User: The target is a thioredoxin domain-containing protein from Nitrospirota.

Target sequence: MTAMGMARIPPGTSAASFDLPSLDGGRMGSKDFAGKVVLLNFWATWCGPCKDEMPSLGRLREQLDPNVFAVVTMTTDVQADGIRRFLAQLRVTLPVLFDEQQDVSRAFMVRGLPTTFLIAADGTVLARAVGPREWDSAAAVALMQQALGQK

Starting minibinder: MKYSPETEELLFAFIHHFLRSVKRGDLEYAYSSYEDFASFLGMTPEEFLPDFIEGIEEYLRRNQ

Here is the predicted structure of the unmutated complex.
């Protein structure tokens, strides 16, 4: 975790649950990712550093088995068409959930963007990163694989 | 406003986020978003302030 500059979270800290509208229609929530290691990313279209890191999140998602690993993003943006244009310009495909009311970001104590959480398969929060990262780096992939080795 | 339509869309998305954060009392989150958006525009927080004020006024006018 130190190789990625992620802060360790005290053992036993449970991720807040969520149930939010999805960009693709319908809703997605904690239940849809049960049993998977989740990389949960908070971002916005107006956030430059978020734009900088997002392609690497997409590449990381493509490298790992979707049956055991997920990348999920949340945004306070409300304009679906603007979000689609943003993602299309970056050539990124990622799940996007709408946290317009900031209830989930508040529950995760997000106070700056981007902020990213690594959540173990049992729902505990393993680590947090504030600021952008290269998520498809060898260090990042190794960290995800360590998390996948945990119960 | 002196921004392209695309940049104006981002400005209003930022303002929406900022005002929501203030309403919830999360002033650290509000200020970090202000700094981030000023930086996105290539401005210091001080340089952005007049545009920010104008943007809030226009946002509120549109969202009455």
């Amino acid at each position: 975790m130190t190789a990625m500059g992620m802060a360790r979270i005290p053992p036993g800290t449970s991720a807040a649950s969520f149930d939010l509208p999805s960009l693709d229609g319908g809703r997605m929530g904690s239940k849809d990712f049960a049993g998977k290691v989740v990389l949960l990313n908070f971002w916005a279209t107006w956030c430059g550093p978020c734009k900088d890191e997002m392609p690497s999140l997409g590449r990381l998602r493509e490298q790992l088995d979707p049956n055991v690993f997920a990348v999920v993003t949340m945004t306070t943006d409300v304009q679906a068409d603007g979000i689609r244009r943003f993602l299309a310009q970056l050539r990124v495909t990622l799940p996007v959930l709408f946290d317009e009311q900031q209830d989930v970001s508040r529950a995760f104590m997000v106070r700056g963007l981007p902020t990213t959480f690594l959540i173990a398969a049992d729902g505990t929060v393993l680590a947090r990163a504030v600021g952008p990262r290269e998520w498809d780096s060898a260090a990042a992939v190794a960290l995800m694989q360590q998390a996948l080795g945990q119960k | 406003m002196k921004y392209s339509p695309e940049t104006e869309e981002l400005l209003f998305a930022f303002i929406h986020h900022f005002l929501r954060s203030v309403k919830r009392g999360d002033l650290e989150y509000a200020y970090s978003s202000y700094e981030d958006f000023a930086s996105f525009l290539g401005m210091t927080p001080e340089e952005f302030l007049p545009d920010f004020i104008e943007g809030i006024e226009e946002y509120l006018r549109r969202n009455q």

Reply: All structures and binding outcomes here are computed predictions, not measurements.

User: What does Leu10→His + Ser33→Tyr do to the binder?

Reply: Both original residues rest against the target's Trp46, and Leu10 also meets its Thr45. The variant scores far below the start. It has no reliable placement, but added polarity and bulk may disrupt the fit around the tryptophan.

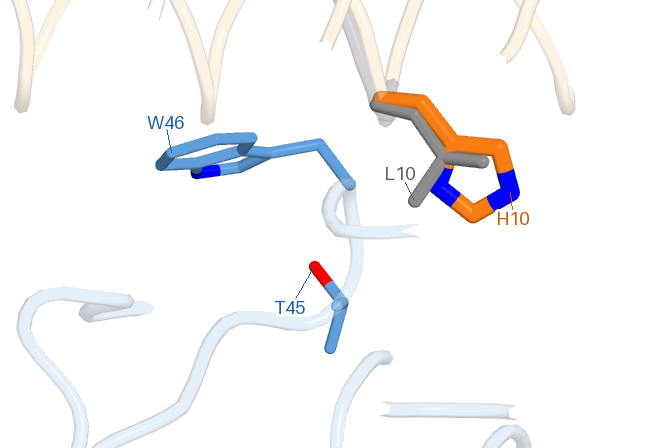
Leu10→His overlaid on the earlier pose, with the old side chain gray, the new one orange, and target Thr45 and Trp46 blue. These views use one predicted model apiece and draw its polar contacts as dashes; the description keeps to bonds found in a majority of the models.

User: And Glu28→Phe + Phe40→Glu?

Reply: Glu28 forms a salt bridge with target Arg111, while Phe40 grazes target Trp46 and Gly48. The prediction is about level, so the start remains the parent sequence. Both replacements make only faint contact, suggesting that this salt bridge is dispensable.

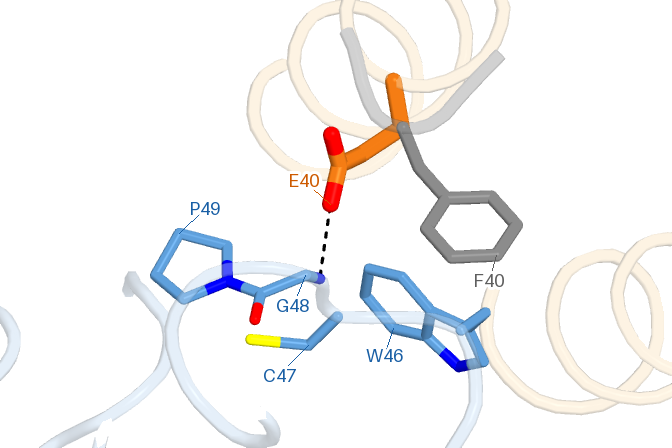
Phe40→Glu beside target Trp46, Gly48 and Pro49.

User: What about His16→Thr + Ser32→Asp?

Reply: His16 hydrogen-bonds to target Glu100, and Ser32 to the backbone of target Arg111. This is a large predicted loss. Thr16 finds no steady partner, and Asp32 merely lies against target Gly112. Losing both hydrogen bonds may be responsible.

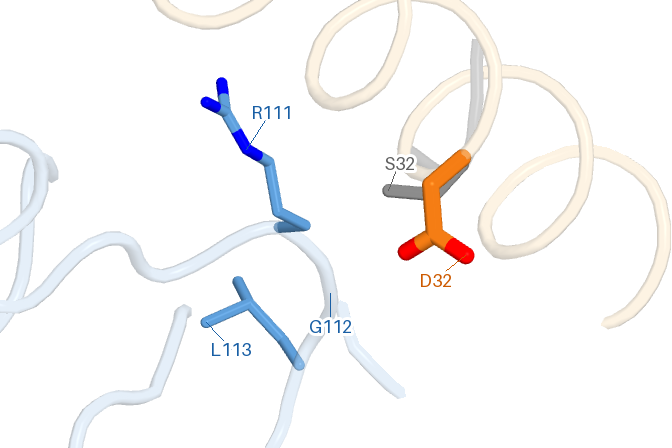
Ser32→Asp near target Arg111, Gly112 and Leu113.

User: How does Glu9→Gln + Glu28→Asp fare?

Reply: These glutamates form salt bridges with target Arg85 and Arg111, respectively. The pair comes out far behind. Gln9 holds its arginine through a hydrogen bond, and the shorter Asp28 scarcely reaches its own. Weakening two charge pairs together is the likely cost.

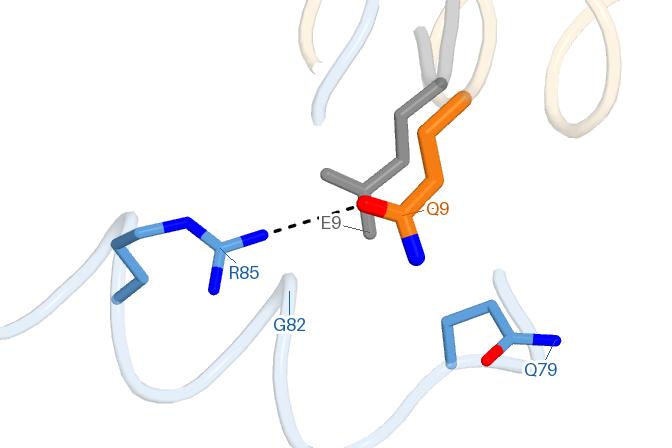
Glu9→Gln with target Gln79, Gly82 and Arg85.

User: What happens with Ala13→Met + Ser32→Tyr?

Reply: Ala13 brushes target Thr45, Trp46 and Asp77, and Ser32 bonds to the target backbone at Arg111. By the model, binding is much less likely. No dependable pose emerges, perhaps because one or both larger side chains lack room.

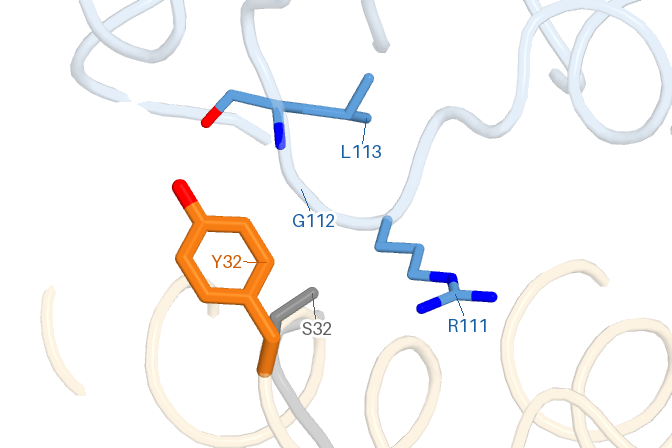
Ser32→Tyr overlaid on the earlier pose, by target Arg111, Gly112 and Leu113.

User: And His17→Phe + Tyr29→Leu?

Reply: His17, on the first helix, touches target Trp46 and hydrogen-bonds to target Thr76 and Gln102. Tyr29, on the second, covers the target's Gln102 and its Val110 to Leu113 loop. The variant scores far below the parent sequence. Its placement is uncertain, but phenylalanine cannot make histidine's side-chain hydrogen bonds, and leucine may cover the loop poorly.

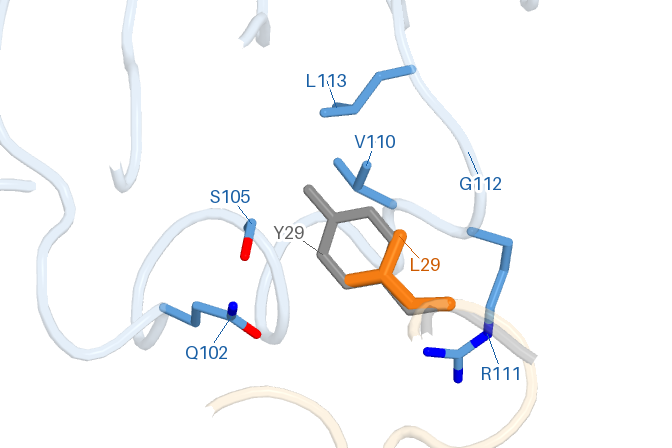
Tyr29→Leu facing target Gln102 and Val110 through Leu113.

User: What comes of His16→Arg + Tyr29→Phe?

Reply: His16 bonds to target Glu100, and Tyr29 lies on that same loop. The result is a predicted gain and becomes the parent sequence. Arg16 makes a salt bridge with target Glu100 and reaches target Val78, while Phe29 keeps the ring's contacts without the hydroxyl. The arginine's contacts may help, though this step isolates neither mutation.

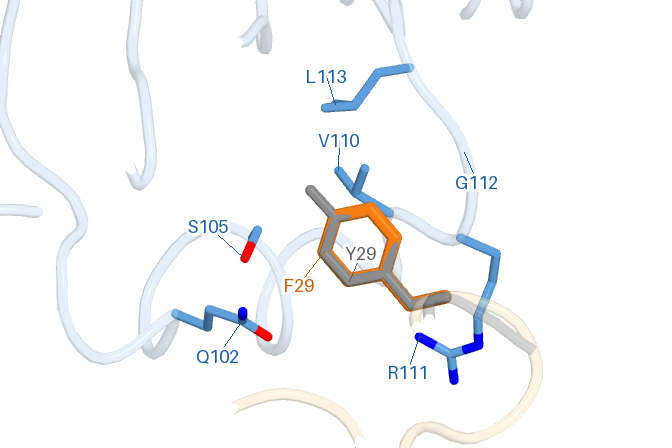
Tyr29→Phe facing target Gln102 and Val110 through Leu113.

User: How about Phe29→His + Phe37→Met?

Reply: Phe29 sits on the loop, and Phe37 against target Trp46. The pair is predicted to destabilize the complex greatly. With no trustworthy pose, I can only infer that these surfaces prefer nonpolar rings to a polar ring or flexible chain.

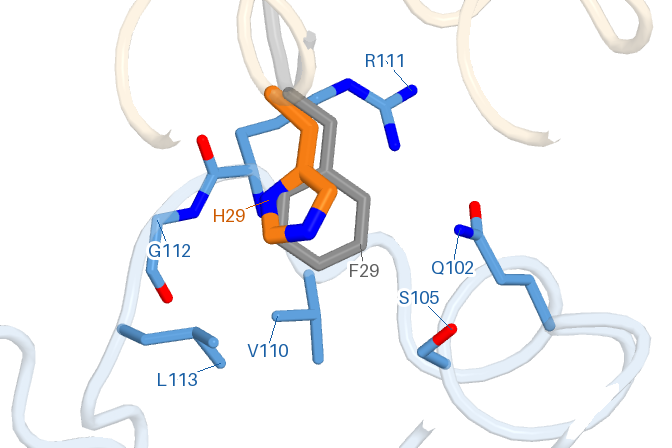
Phe29→His overlaid on the earlier pose, by target Gln102 and Val110 through Leu113.

User: And Glu28→Val + Phe37→Tyr?

Reply: Glu28 leans on target Arg111, and Phe37 on target Trp46. This step comes out behind. Both contacts persist, so they do not explain the loss; valine's low preference for helices might contribute.

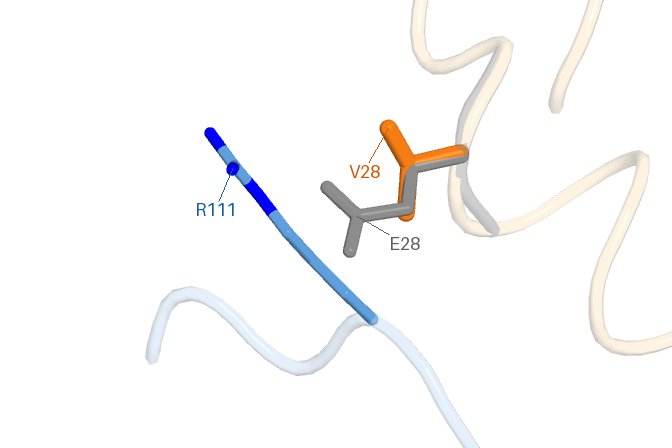
Glu28→Val next to target Arg111.

User: What does Phe14→Met + Arg16→Leu do?

Reply: Phe14 touches target Trp46, and Arg16 spans target Val78 and Glu100. The prediction hardly moves, and the parent sequence stays. Met14 and Leu16 keep the tryptophan and valine contacts. The salt bridge goes, but the binder's Arg20 shifts from target Gln101 and Gln102 to Glu100, possibly compensating.

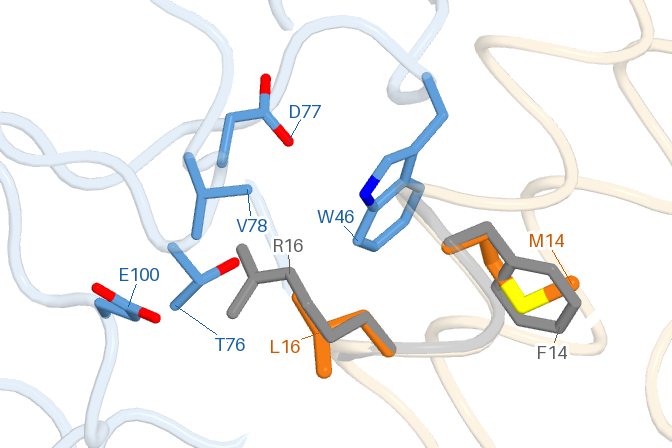
Phe14→Met + Arg16→Leu among target Trp46, Val78 and Glu100.

User: What about Arg16→Asn + Arg24→Trp?

Reply: Arg16 meets target Val78 and Glu100. Arg24 pairs with target Asp103 and bonds to the target's Gln101 backbone, near its positive Arg106. The variant is less likely to bind, by the model. Trp24 keeps the backbone bond and lies on that arginine, but Asn16 only skims target Thr76. The lost salt bridges and valine contact may together outweigh the new packing.

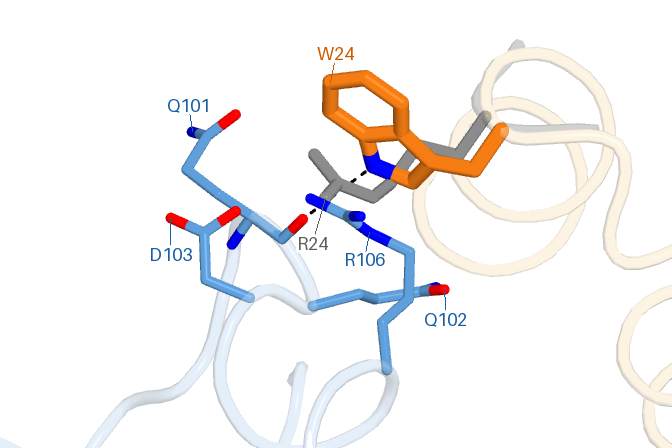
Arg24→Trp beside target Gln101, Asp103 and Arg106.

User: How does Ser32→Asn + Phe40→Arg fare?

Reply: Ser32 bonds to the target's Arg111 backbone, while Phe40 hardly reaches target Trp46 and Gly48. The variant comes out ahead and is carried forward. Asn32 preserves the bond. Arg40 settles against both of phenylalanine's neighbors and hydrogen-bonds to the target backbone at Thr45 and Trp46, despite target Lys51's nearby positive charge. Arginine suits backbone carbonyls, though either mutation could supply the gain.

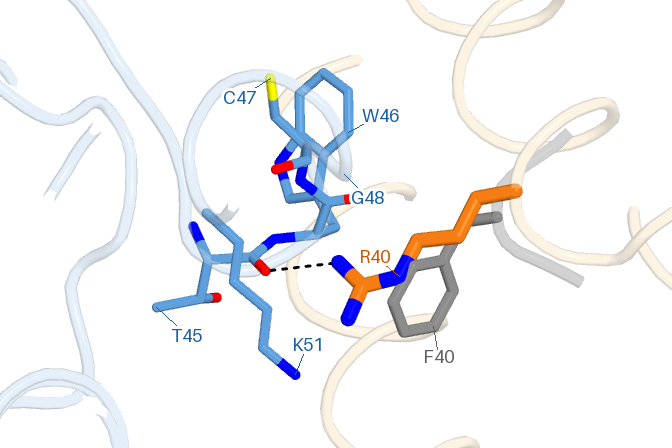
Phe40→Arg with target Thr45, Trp46, Gly48 and Lys51.

User: And Arg24→Met + Arg40→Leu?

Reply: Arg24 engages target Gln101 through Asp103, close to Arg106, and Arg40 holds the target's Thr45 and Trp46 backbone. The prediction is essentially unchanged, so neither mutation is kept. Met24 rests on target Arg106, and Leu40 on target Trp46. New packing and less charge repulsion may offset the lost polar bonds.

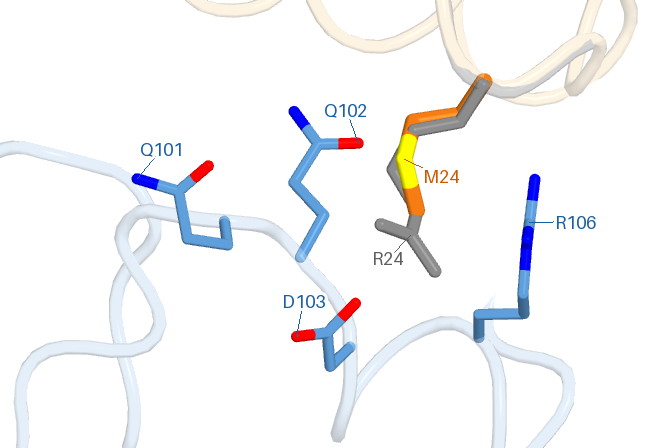
Arg24→Met beside target Gln101, Asp103 and Arg106.

User: What happens with Phe14→Ala + Ser21→Asn?

Reply: Phe14 contacts target Trp46, and Ser21 hydrogen-bonds to target Gln102. A large predicted loss follows. Both replacements keep those partners, but binder Leu10 leaves the tryptophan and binder His17 loses target Thr76. The altered side-chain sizes may shift the first helix.

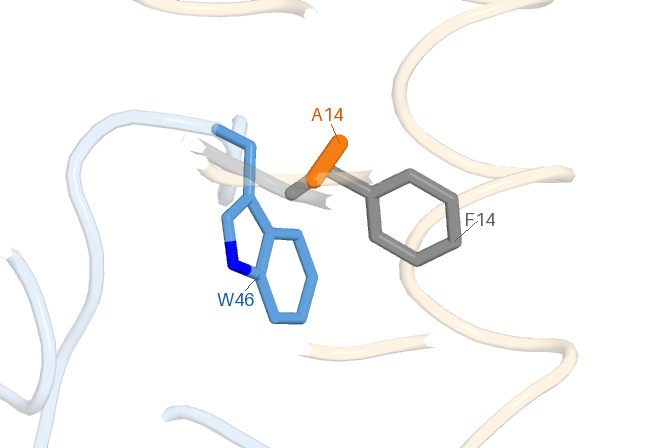
Phe14→Ala against target Trp46.

User: How about Arg16→Lys + Phe29→Asp?

Reply: Arg16 lies against target Val78, and Phe29 covers the target's Val110 to Leu113 loop. This scores far below the parent sequence, with no credible pose. Lysine is a conservative change, so I suspect the cost of burying aspartate's charge where a ring sits.

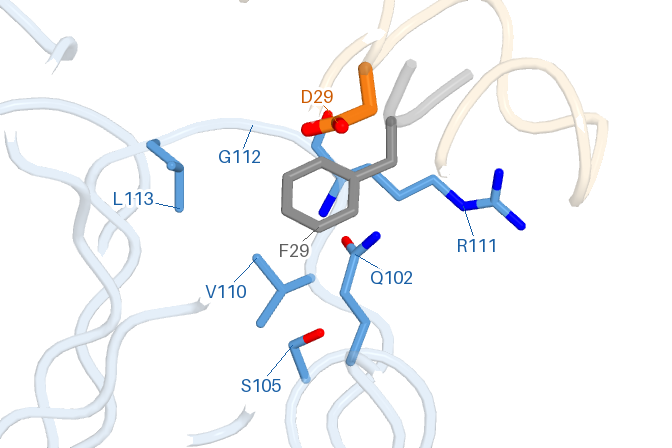
Phe29→Asp facing target Gln102 and Val110 through Leu113.

User: And Phe14→Met + Arg24→Asn?

Reply: Phe14 touches target Trp46, and Arg24 bonds to target Gln101 and Asp103, near Arg106. The pair is predicted to stabilize the complex and is kept. Met14 retains the tryptophan contact. Asn24 gives up the salt bridge but keeps the target's Gln101 backbone bond and meets its Arg106, as binder Asp26 now does. Relief of charge repulsion may help, although neither mutation is tested alone.

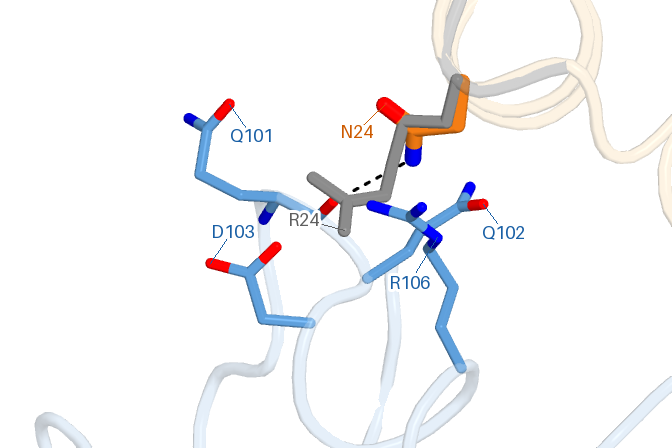
Arg24→Asn beside target Gln101, Asp103 and Arg106.

User: Which design is best overall?

Reply: It carries Phe14→Met + His16→Arg + Arg24→Asn + Tyr29→Phe + Ser32→Asn + Phe40→Arg and comes out far ahead of the start, with a confidently predicted interface.

Final sequence: MKYSPETEELLFAMIRHFLRSVKNGDLEFAYNSYEDFASRLGMTPEEFLPDFIEGIEEYLRRNQ

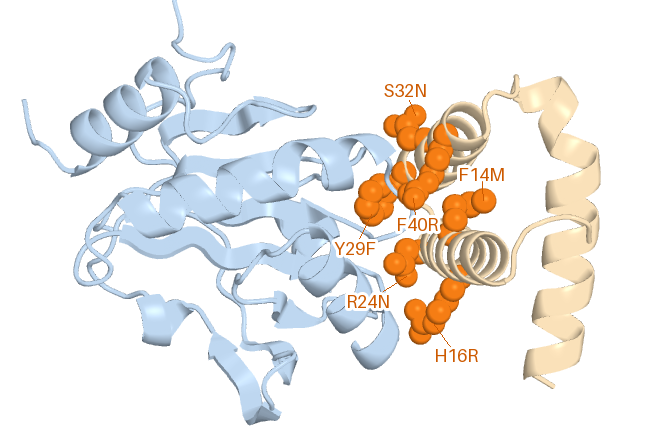
The whole final complex, with the target pale blue, the binder pale orange and the mutated side chains as orange spheres.

User: What does this target want from a binder?

Reply: The predictions favor nonpolar packing around target Trp46, from binder Leu10, Phe37 and methionine or phenylalanine at 14, plus phenylalanine or tyrosine at 29 over the target's Val110 to Leu113 loop.

The favored polar contacts join binder Glu9 to target Arg85, binder Arg16 to target Glu100, and binder His17, Arg20 and Ser21 to the target's Thr76, Gln101 and Gln102 patch. Target backbone is well met by binder Asn24, serine or asparagine at 32, and Arg40, though 24 and 40 tolerate alternatives.

Since the mutations come in pairs, individual blame is tentative. Still, the predictions disfavor bulky side chains at binder positions 13, 32 and 33, short polar ones at 16, alanine at 14, aspartate at 32, and leucine, histidine or aspartate at 29.